# Designing a nanobody against a TonB C-terminal domain-containing protein

The target, a TonB C-terminal domain-containing protein from Noviherbaspirillum: MLSALAAFPAFAVDPDSFRERVLLARDAQDDEQFHSYTEQMAREAGQHFAHTMRKCWTQSQRDPKPFVLVADIGADGRPHDVAVKPAHGAARCFASGFAAVRYLPPPEYPDRDGFPVMVRIGGHK

The starting nanobody (both chains are numbered sequentially): QVQLVESGGGLVQAGGSLRLSCAASGFKYPIRIMYWYRQAPGKEREWVAAILFSDGYTEYADSVKGRFTISRDNAKNTVYLQMNSLKPEDTAVYYCYVPLRREYWGQGTQVTVSA

All structures and binding outcomes here are computed predictions, not measurements.

1. Problem: The Pro99Asn variant and the starting nanobody are predicted to bind about equally. True or false? Solution: False; the variant is predicted to bind better and becomes the baseline. In CDR3, proline only rests against target Glu20, whereas asparagine hydrogen-bonds to it. Offering the carboxylate a donor, which proline lacks, probably explains the gain.

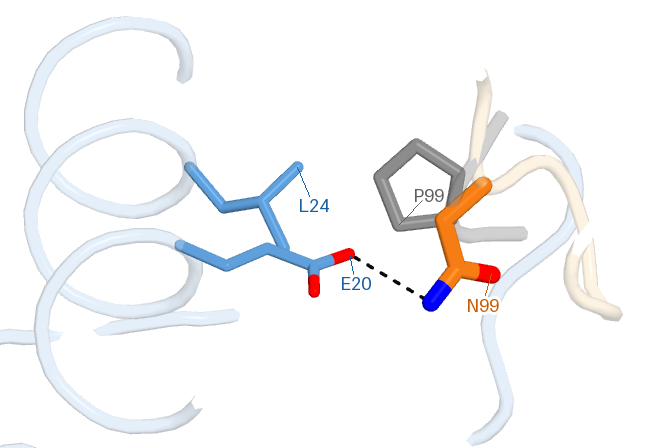
Pro99Asn near target Glu20 and Leu24, with the old side chain gray, the new one orange and target residues blue. These views use one predicted model apiece and draw its polar contacts as dashes; the description keeps to bonds found in a majority of the models.

2. Problem: In what direction, if any, would Leu52Phe move predicted binding? Solution: Sharply downward, so the baseline stays. This CDR2 leucine lies against target Leu23 and Asp27, and with phenylalanine the nanobody cannot be placed reliably. The ring may be too bulky for the space beside the target helix.

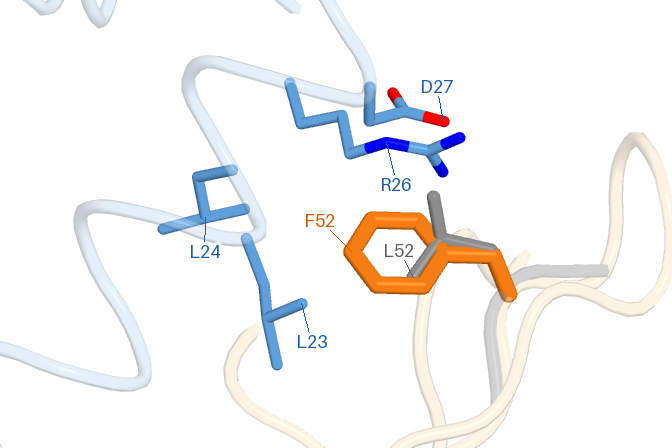
Leu52Phe overlaid on the earlier pose, near target Leu23, Arg26 and Asp27.

3. Problem: Is modelled complex formation favoured or disfavoured by Tyr29Phe with Leu100Ile? Solution: Strongly disfavoured, and the pair is dropped. Tyr29 in CDR1 and Leu100 in CDR3 both touch target Asp111. Removing a hydroxyl and moving a branch look conservative, yet no dependable complex emerges, and the old contacts do not explain why.

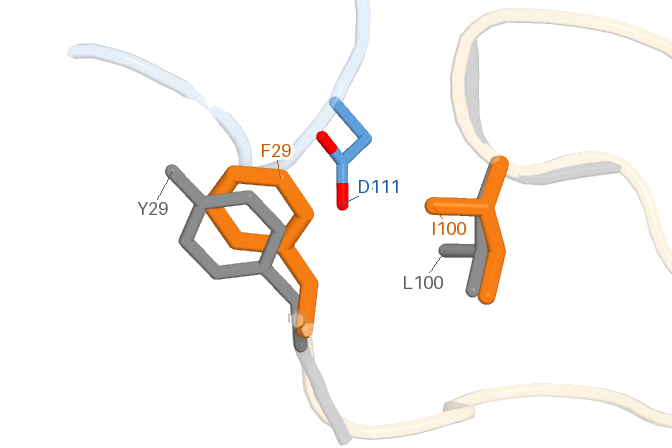
Tyr29Phe and Leu100Ile overlaid on the earlier pose, near target Asp111.

4. Problem: Does Tyr57Val favour predicted binding or disfavour it? Solution: It disfavours it greatly, so tyrosine stays. This CDR2 ring leans on target Leu23 and Arg26, while the valine design has no clear docking position. Valine is plausibly too short to cover that surface.

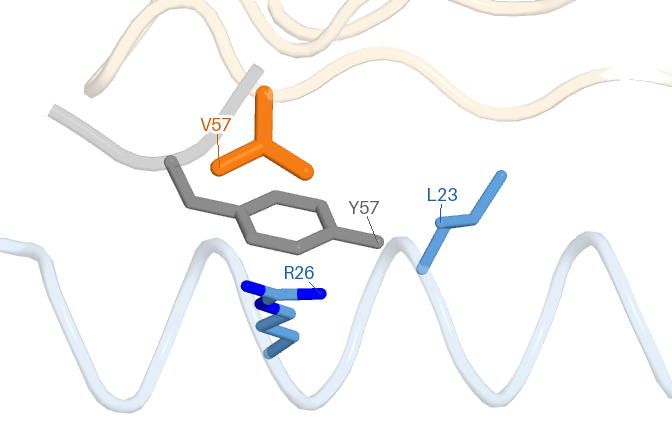
Tyr57Val beside target Leu23 and Arg26.

5. Problem: Is the design with Ile33Thr and Glu59Ser worth pursuing for binding? Solution: No, it is predicted to bind far worse, and its placement is uncertain. In the baseline, Ile33 in CDR1 meets target Leu23 and Leu24, and Glu59 in CDR2 also reaches Leu23. Smaller polar side chains may cover these leucines poorly, though neither mutation is tested alone.

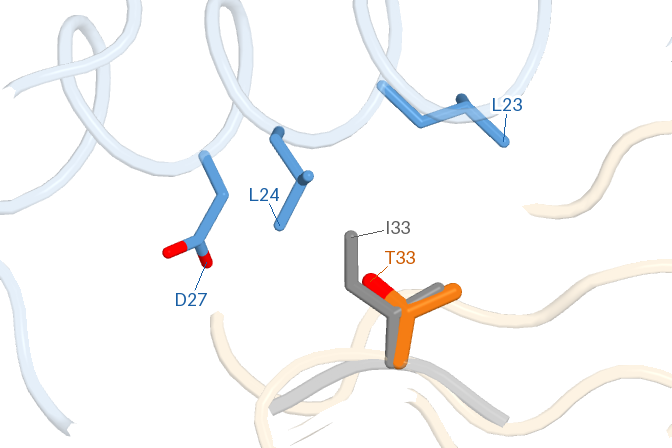
Ile33Thr overlaid on the earlier pose, near target Leu23 and Leu24.

6. Problem: A design with Tyr35Arg and Leu100Phe should bind about as well as the baseline. True or false? Solution: False; predicted binding is far worse, and it is discarded. Tyr35 in CDR1 contacts target Glu20 and Leu23, and the binder's Leu100 contacts target Asp111. Arginine could in principle pair with the glutamate, but no convincing complex forms. Charge beside a leucine, or the added ring, might be responsible.

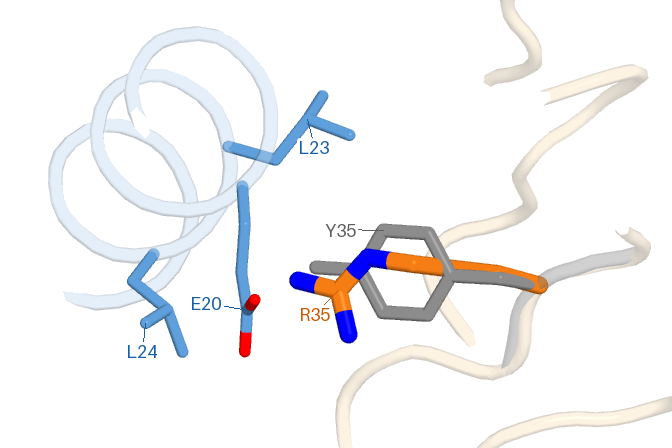
Tyr35Arg overlaid on the earlier pose, near target Glu20 and Leu23.

7. Problem: Which way, if any, would Asp55Gly with Leu100Ile move predicted binding? Solution: Upward, and both join the baseline. Asp55 in CDR2 sits near the similarly charged target Asp30; glycine makes no lasting contact, while Ile100 still touches target Asp111. Relief of repulsion is a likely contributor, but the nanobody also shifts. Its Tyr37 and Tyr97 reach target Pro15, and its Arg101 gains a salt bridge to target Asp113, while hydrogen bonds to target Tyr109 and Asp111 disappear.

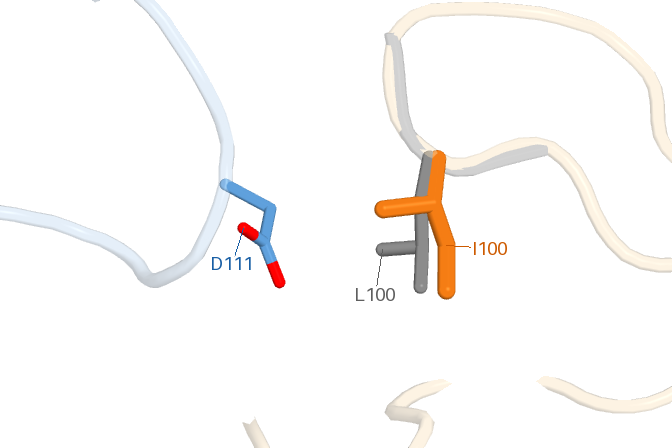
Leu100Ile near target Asp111, with the old binder overlaid on the new pose.

8. Problem: Is modelled complex formation favoured or disfavoured by Tyr29His with Tyr35Asn? Solution: Disfavoured, so both tyrosines stay. His29 keeps the contact with target Asp111, while Asn35 trades packing against target Glu20 and Leu23 for a hydrogen bond to Glu20. The nanobody moves and loses further contacts with target Pro15 and Leu23, which may outweigh the new bond.

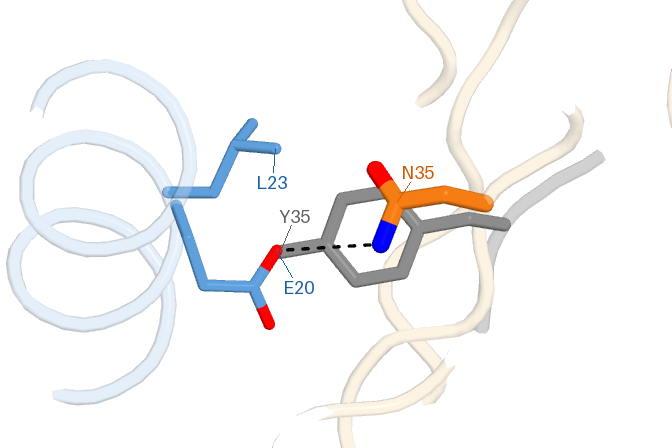
Tyr35Asn beside target Glu20 and Leu23.

9. Problem: Do Phe53Tyr and Glu103Asp favour predicted binding or disfavour it? Solution: Neither, it seems, and the baseline stands. Either ring at CDR2 position 53 only grazes target Asp27. Shortening Glu103 in CDR3 loosens its contact with target Pro15, apparently at little cost.

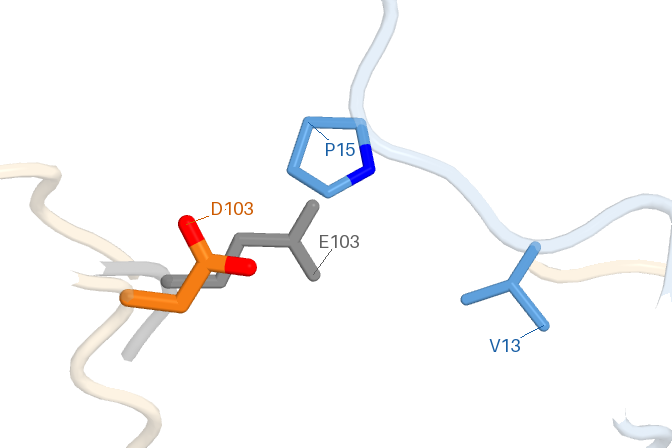
Glu103Asp beside target Val13 and Pro15.

10. Problem: Is the design with Arg32Tyr and Leu52Tyr worth pursuing for binding? Solution: No, it is expected to bind far worse and finds no reliable orientation. Arg32 in CDR1 forms salt bridges with target Asp27 and Asp31 and rests on target Tyr109. Tyrosine cannot supply that charge, and position 52 again receives a ring, so either mutation could be costly.

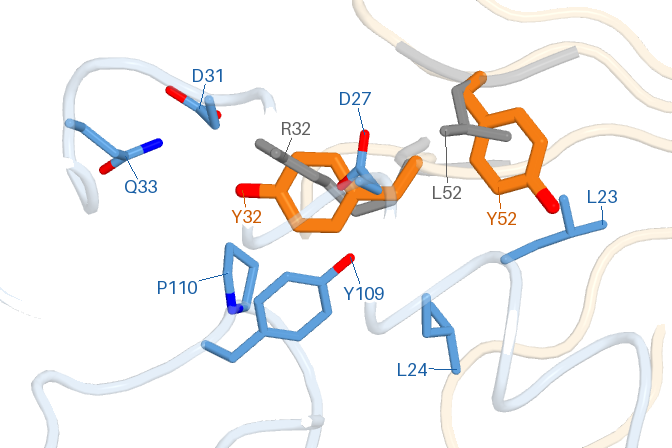
Arg32Tyr and Leu52Tyr overlaid on the earlier pose, near target Leu23, Asp27, Asp31 and Tyr109.

11. Problem: The Tyr97Phe variant and the baseline are predicted to bind about equally. True or false? Solution: True, and tyrosine is retained. This CDR3 residue touches and hydrogen-bonds to target Glu20, whereas phenylalanine meets target Val13 in a shifted pose. The binder's Tyr35 gives up its packing and hydrogen-bonds to Glu20 instead, perhaps compensating.

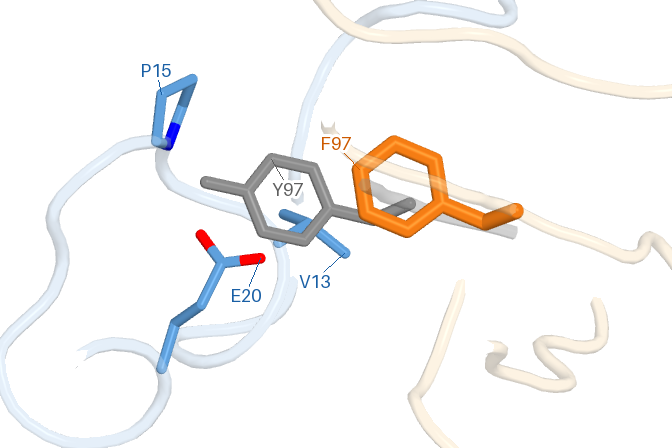
Tyr97Phe beside target Val13, Pro15 and Glu20.

12. Problem: In what direction, if any, would Ile33Val with Phe53Lys move computed binding? Solution: Upward, and both are carried forward. Valine preserves the hydrophobic contact with target Leu23 and Leu24. Where Phe53 only brushes target Asp27, Lys53 makes a backbone hydrogen bond to it, and the binder's Ser54 also settles against that aspartate. A positive charge may suit this acidic patch, although the lysine forms no salt bridge and the credit cannot be divided.

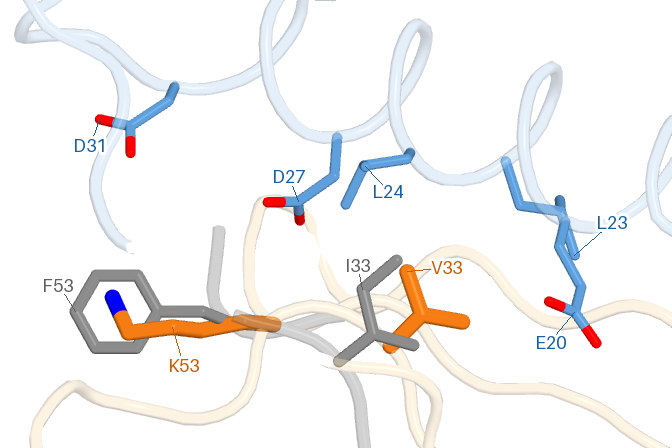
Ile33Val and Phe53Lys beside target Leu23, Leu24, Asp27 and Asp31.

13. Problem: Is modelled complex formation favoured or disfavoured by Tyr35Asn with Leu52Val? Solution: Neither; it is about unchanged, and the baseline remains. Asn35 again hydrogen-bonds to target Glu20, but the binder's Tyr97 and Asn99 lose their bonds to it, suggesting a mere exchange of partners. Val52 keeps touching target Leu23 and Asp27 while releasing Arg26.

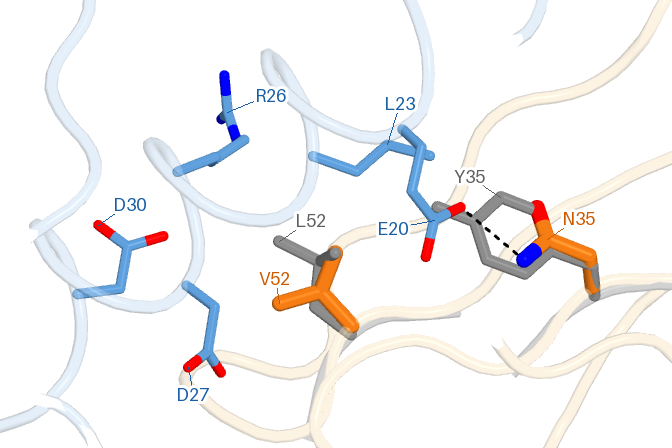
Tyr35Asn and Leu52Val beside target Glu20, Leu23, Arg26 and Asp27.

14. Problem: Do Tyr29Ile and Glu59Trp favour predicted binding or disfavour it? Solution: They disfavour it heavily, and neither is kept. The binder's Tyr29 now lies against target Pro110 and Asp111, while its Glu59 only skims target Leu23. Losing one ring or making room for another might hurt, but without a trustworthy structure the cause stays open.

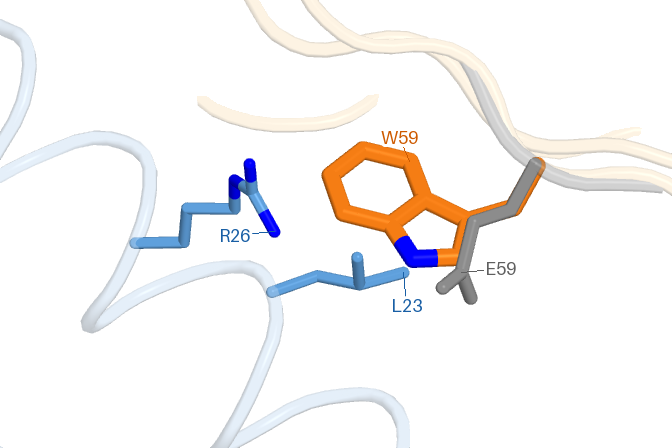
Glu59Trp overlaid on the earlier pose, near target Leu23 and Arg26.

15. Problem: Is the design with Tyr35Arg and Ser54Val worth pursuing for binding? Solution: No, predicted binding is far worse, with no well-defined complex. Ser54 in CDR2 hydrogen-bonds to target Asp27 and nestles against Asp30 and Asp31, a polar setting that probably suits valine poorly. Arginine also replaces the ring on target Glu20 and Leu23, as in design 6, so both mutations are suspect.

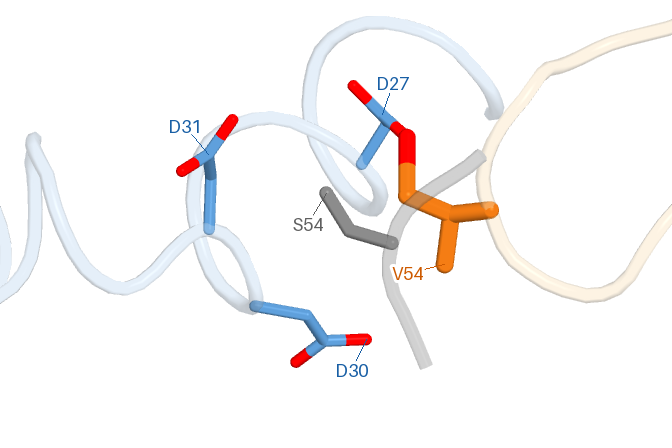
Ser54Val beside target Asp27, Asp30 and Asp31.

16. Problem: A design with Leu52Thr and Gly55Ser should bind about as well as the baseline. True or false? Solution: False; it is predicted to bind better and becomes the baseline. Ser55 touches and hydrogen-bonds to target Asp30, where glycine offers nothing steady. The smaller Thr52 keeps only target Asp27, while the binder's Glu59 regains target Leu23 and its Arg101 loses the bridge to target Asp113. The neutral donor facing Asp30 plausibly helps, though its effect is not isolated.

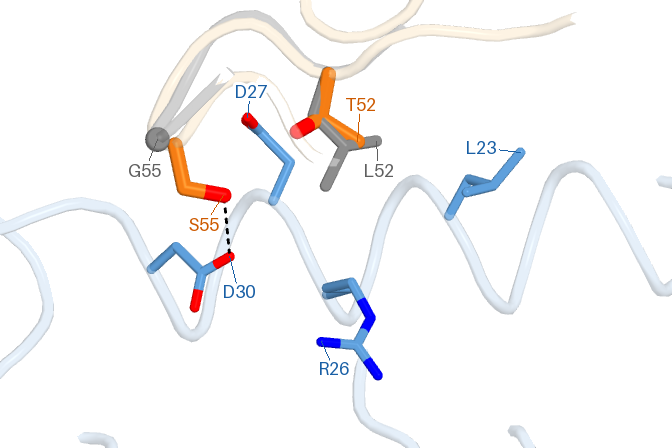
Leu52Thr and Gly55Ser beside target Leu23, Arg26, Asp27 and Asp30.

17. Problem: Which way, if any, would Tyr57Leu with Tyr97Leu move predicted binding? Solution: It stays about level, and neither is adopted. Leu57 keeps target Arg26 but loses Leu23, and Leu97 lets go of target Glu20. The nanobody shifts, its Tyr35 hydrogen-bonding to Glu20 and its Glu59 forming a salt bridge with Arg26, which may offset the losses.

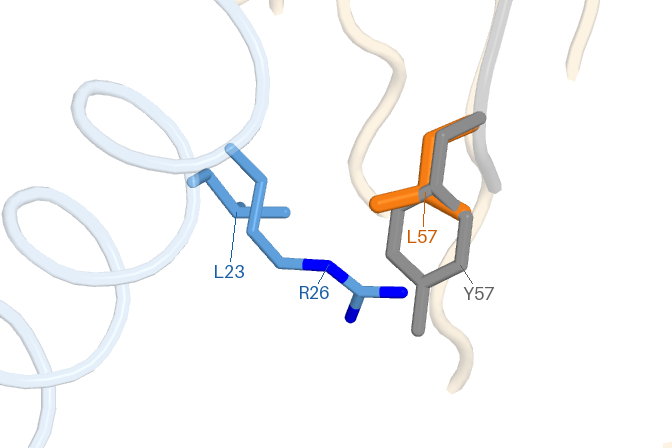
Tyr57Leu beside target Leu23 and Arg26.

The best overall is design 16, predicted to bind far better than the start, with a confidently modelled interface. It carries Ile33Val, Leu52Thr, Phe53Lys, Asp55Ser, Pro99Asn and Leu100Ile.

Its sequence: QVQLVESGGGLVQAGGSLRLSCAASGFKYPIRVMYWYRQAPGKEREWVAAITKSSGYTEYADSVKGRFTISRDNAKNTVYLQMNSLKPEDTAVYYCYVNIRREYWGQGTQVTVSA

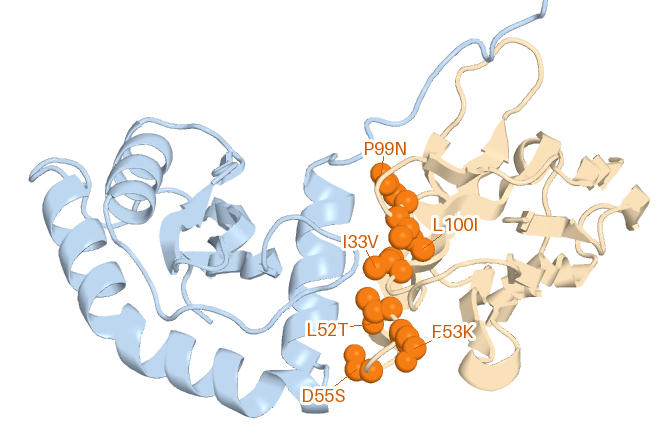
The final complex, with the target pale blue, the binder pale orange and side chains that differ from the start as orange spheres.

What does this target want from a binder? The predictions favour positive charge and hydrogen-bond donors facing its acidic residues: binder Arg32 at target Asp27 and Asp31, Ser54 at target Asp27, Ser55 at target Asp30, and Asn99 at target Glu20. Of the gains, only that from Asn99 is shown by a single mutation.

They also favour hydrophobic cover for target Leu23 and Leu24, supplied by binder Val33 with help at Leu23 from Tyr35 and Tyr57. Binder position 52 does well with a compact, nonaromatic side chain, and position 57 with one long enough to reach target Arg26. The binder's Tyr29, Ile100 and Arg101 hold the target loop around Asp111, while its positions 97 and 103 appear more forgiving.

The predictions argue most directly against phenylalanine at binder position 52 and valine at 57. More tentatively, since the evidence comes from paired mutations, they discourage threonine at 33, arginine at 35, an acid at 55, and giving up Arg32 or Ser54.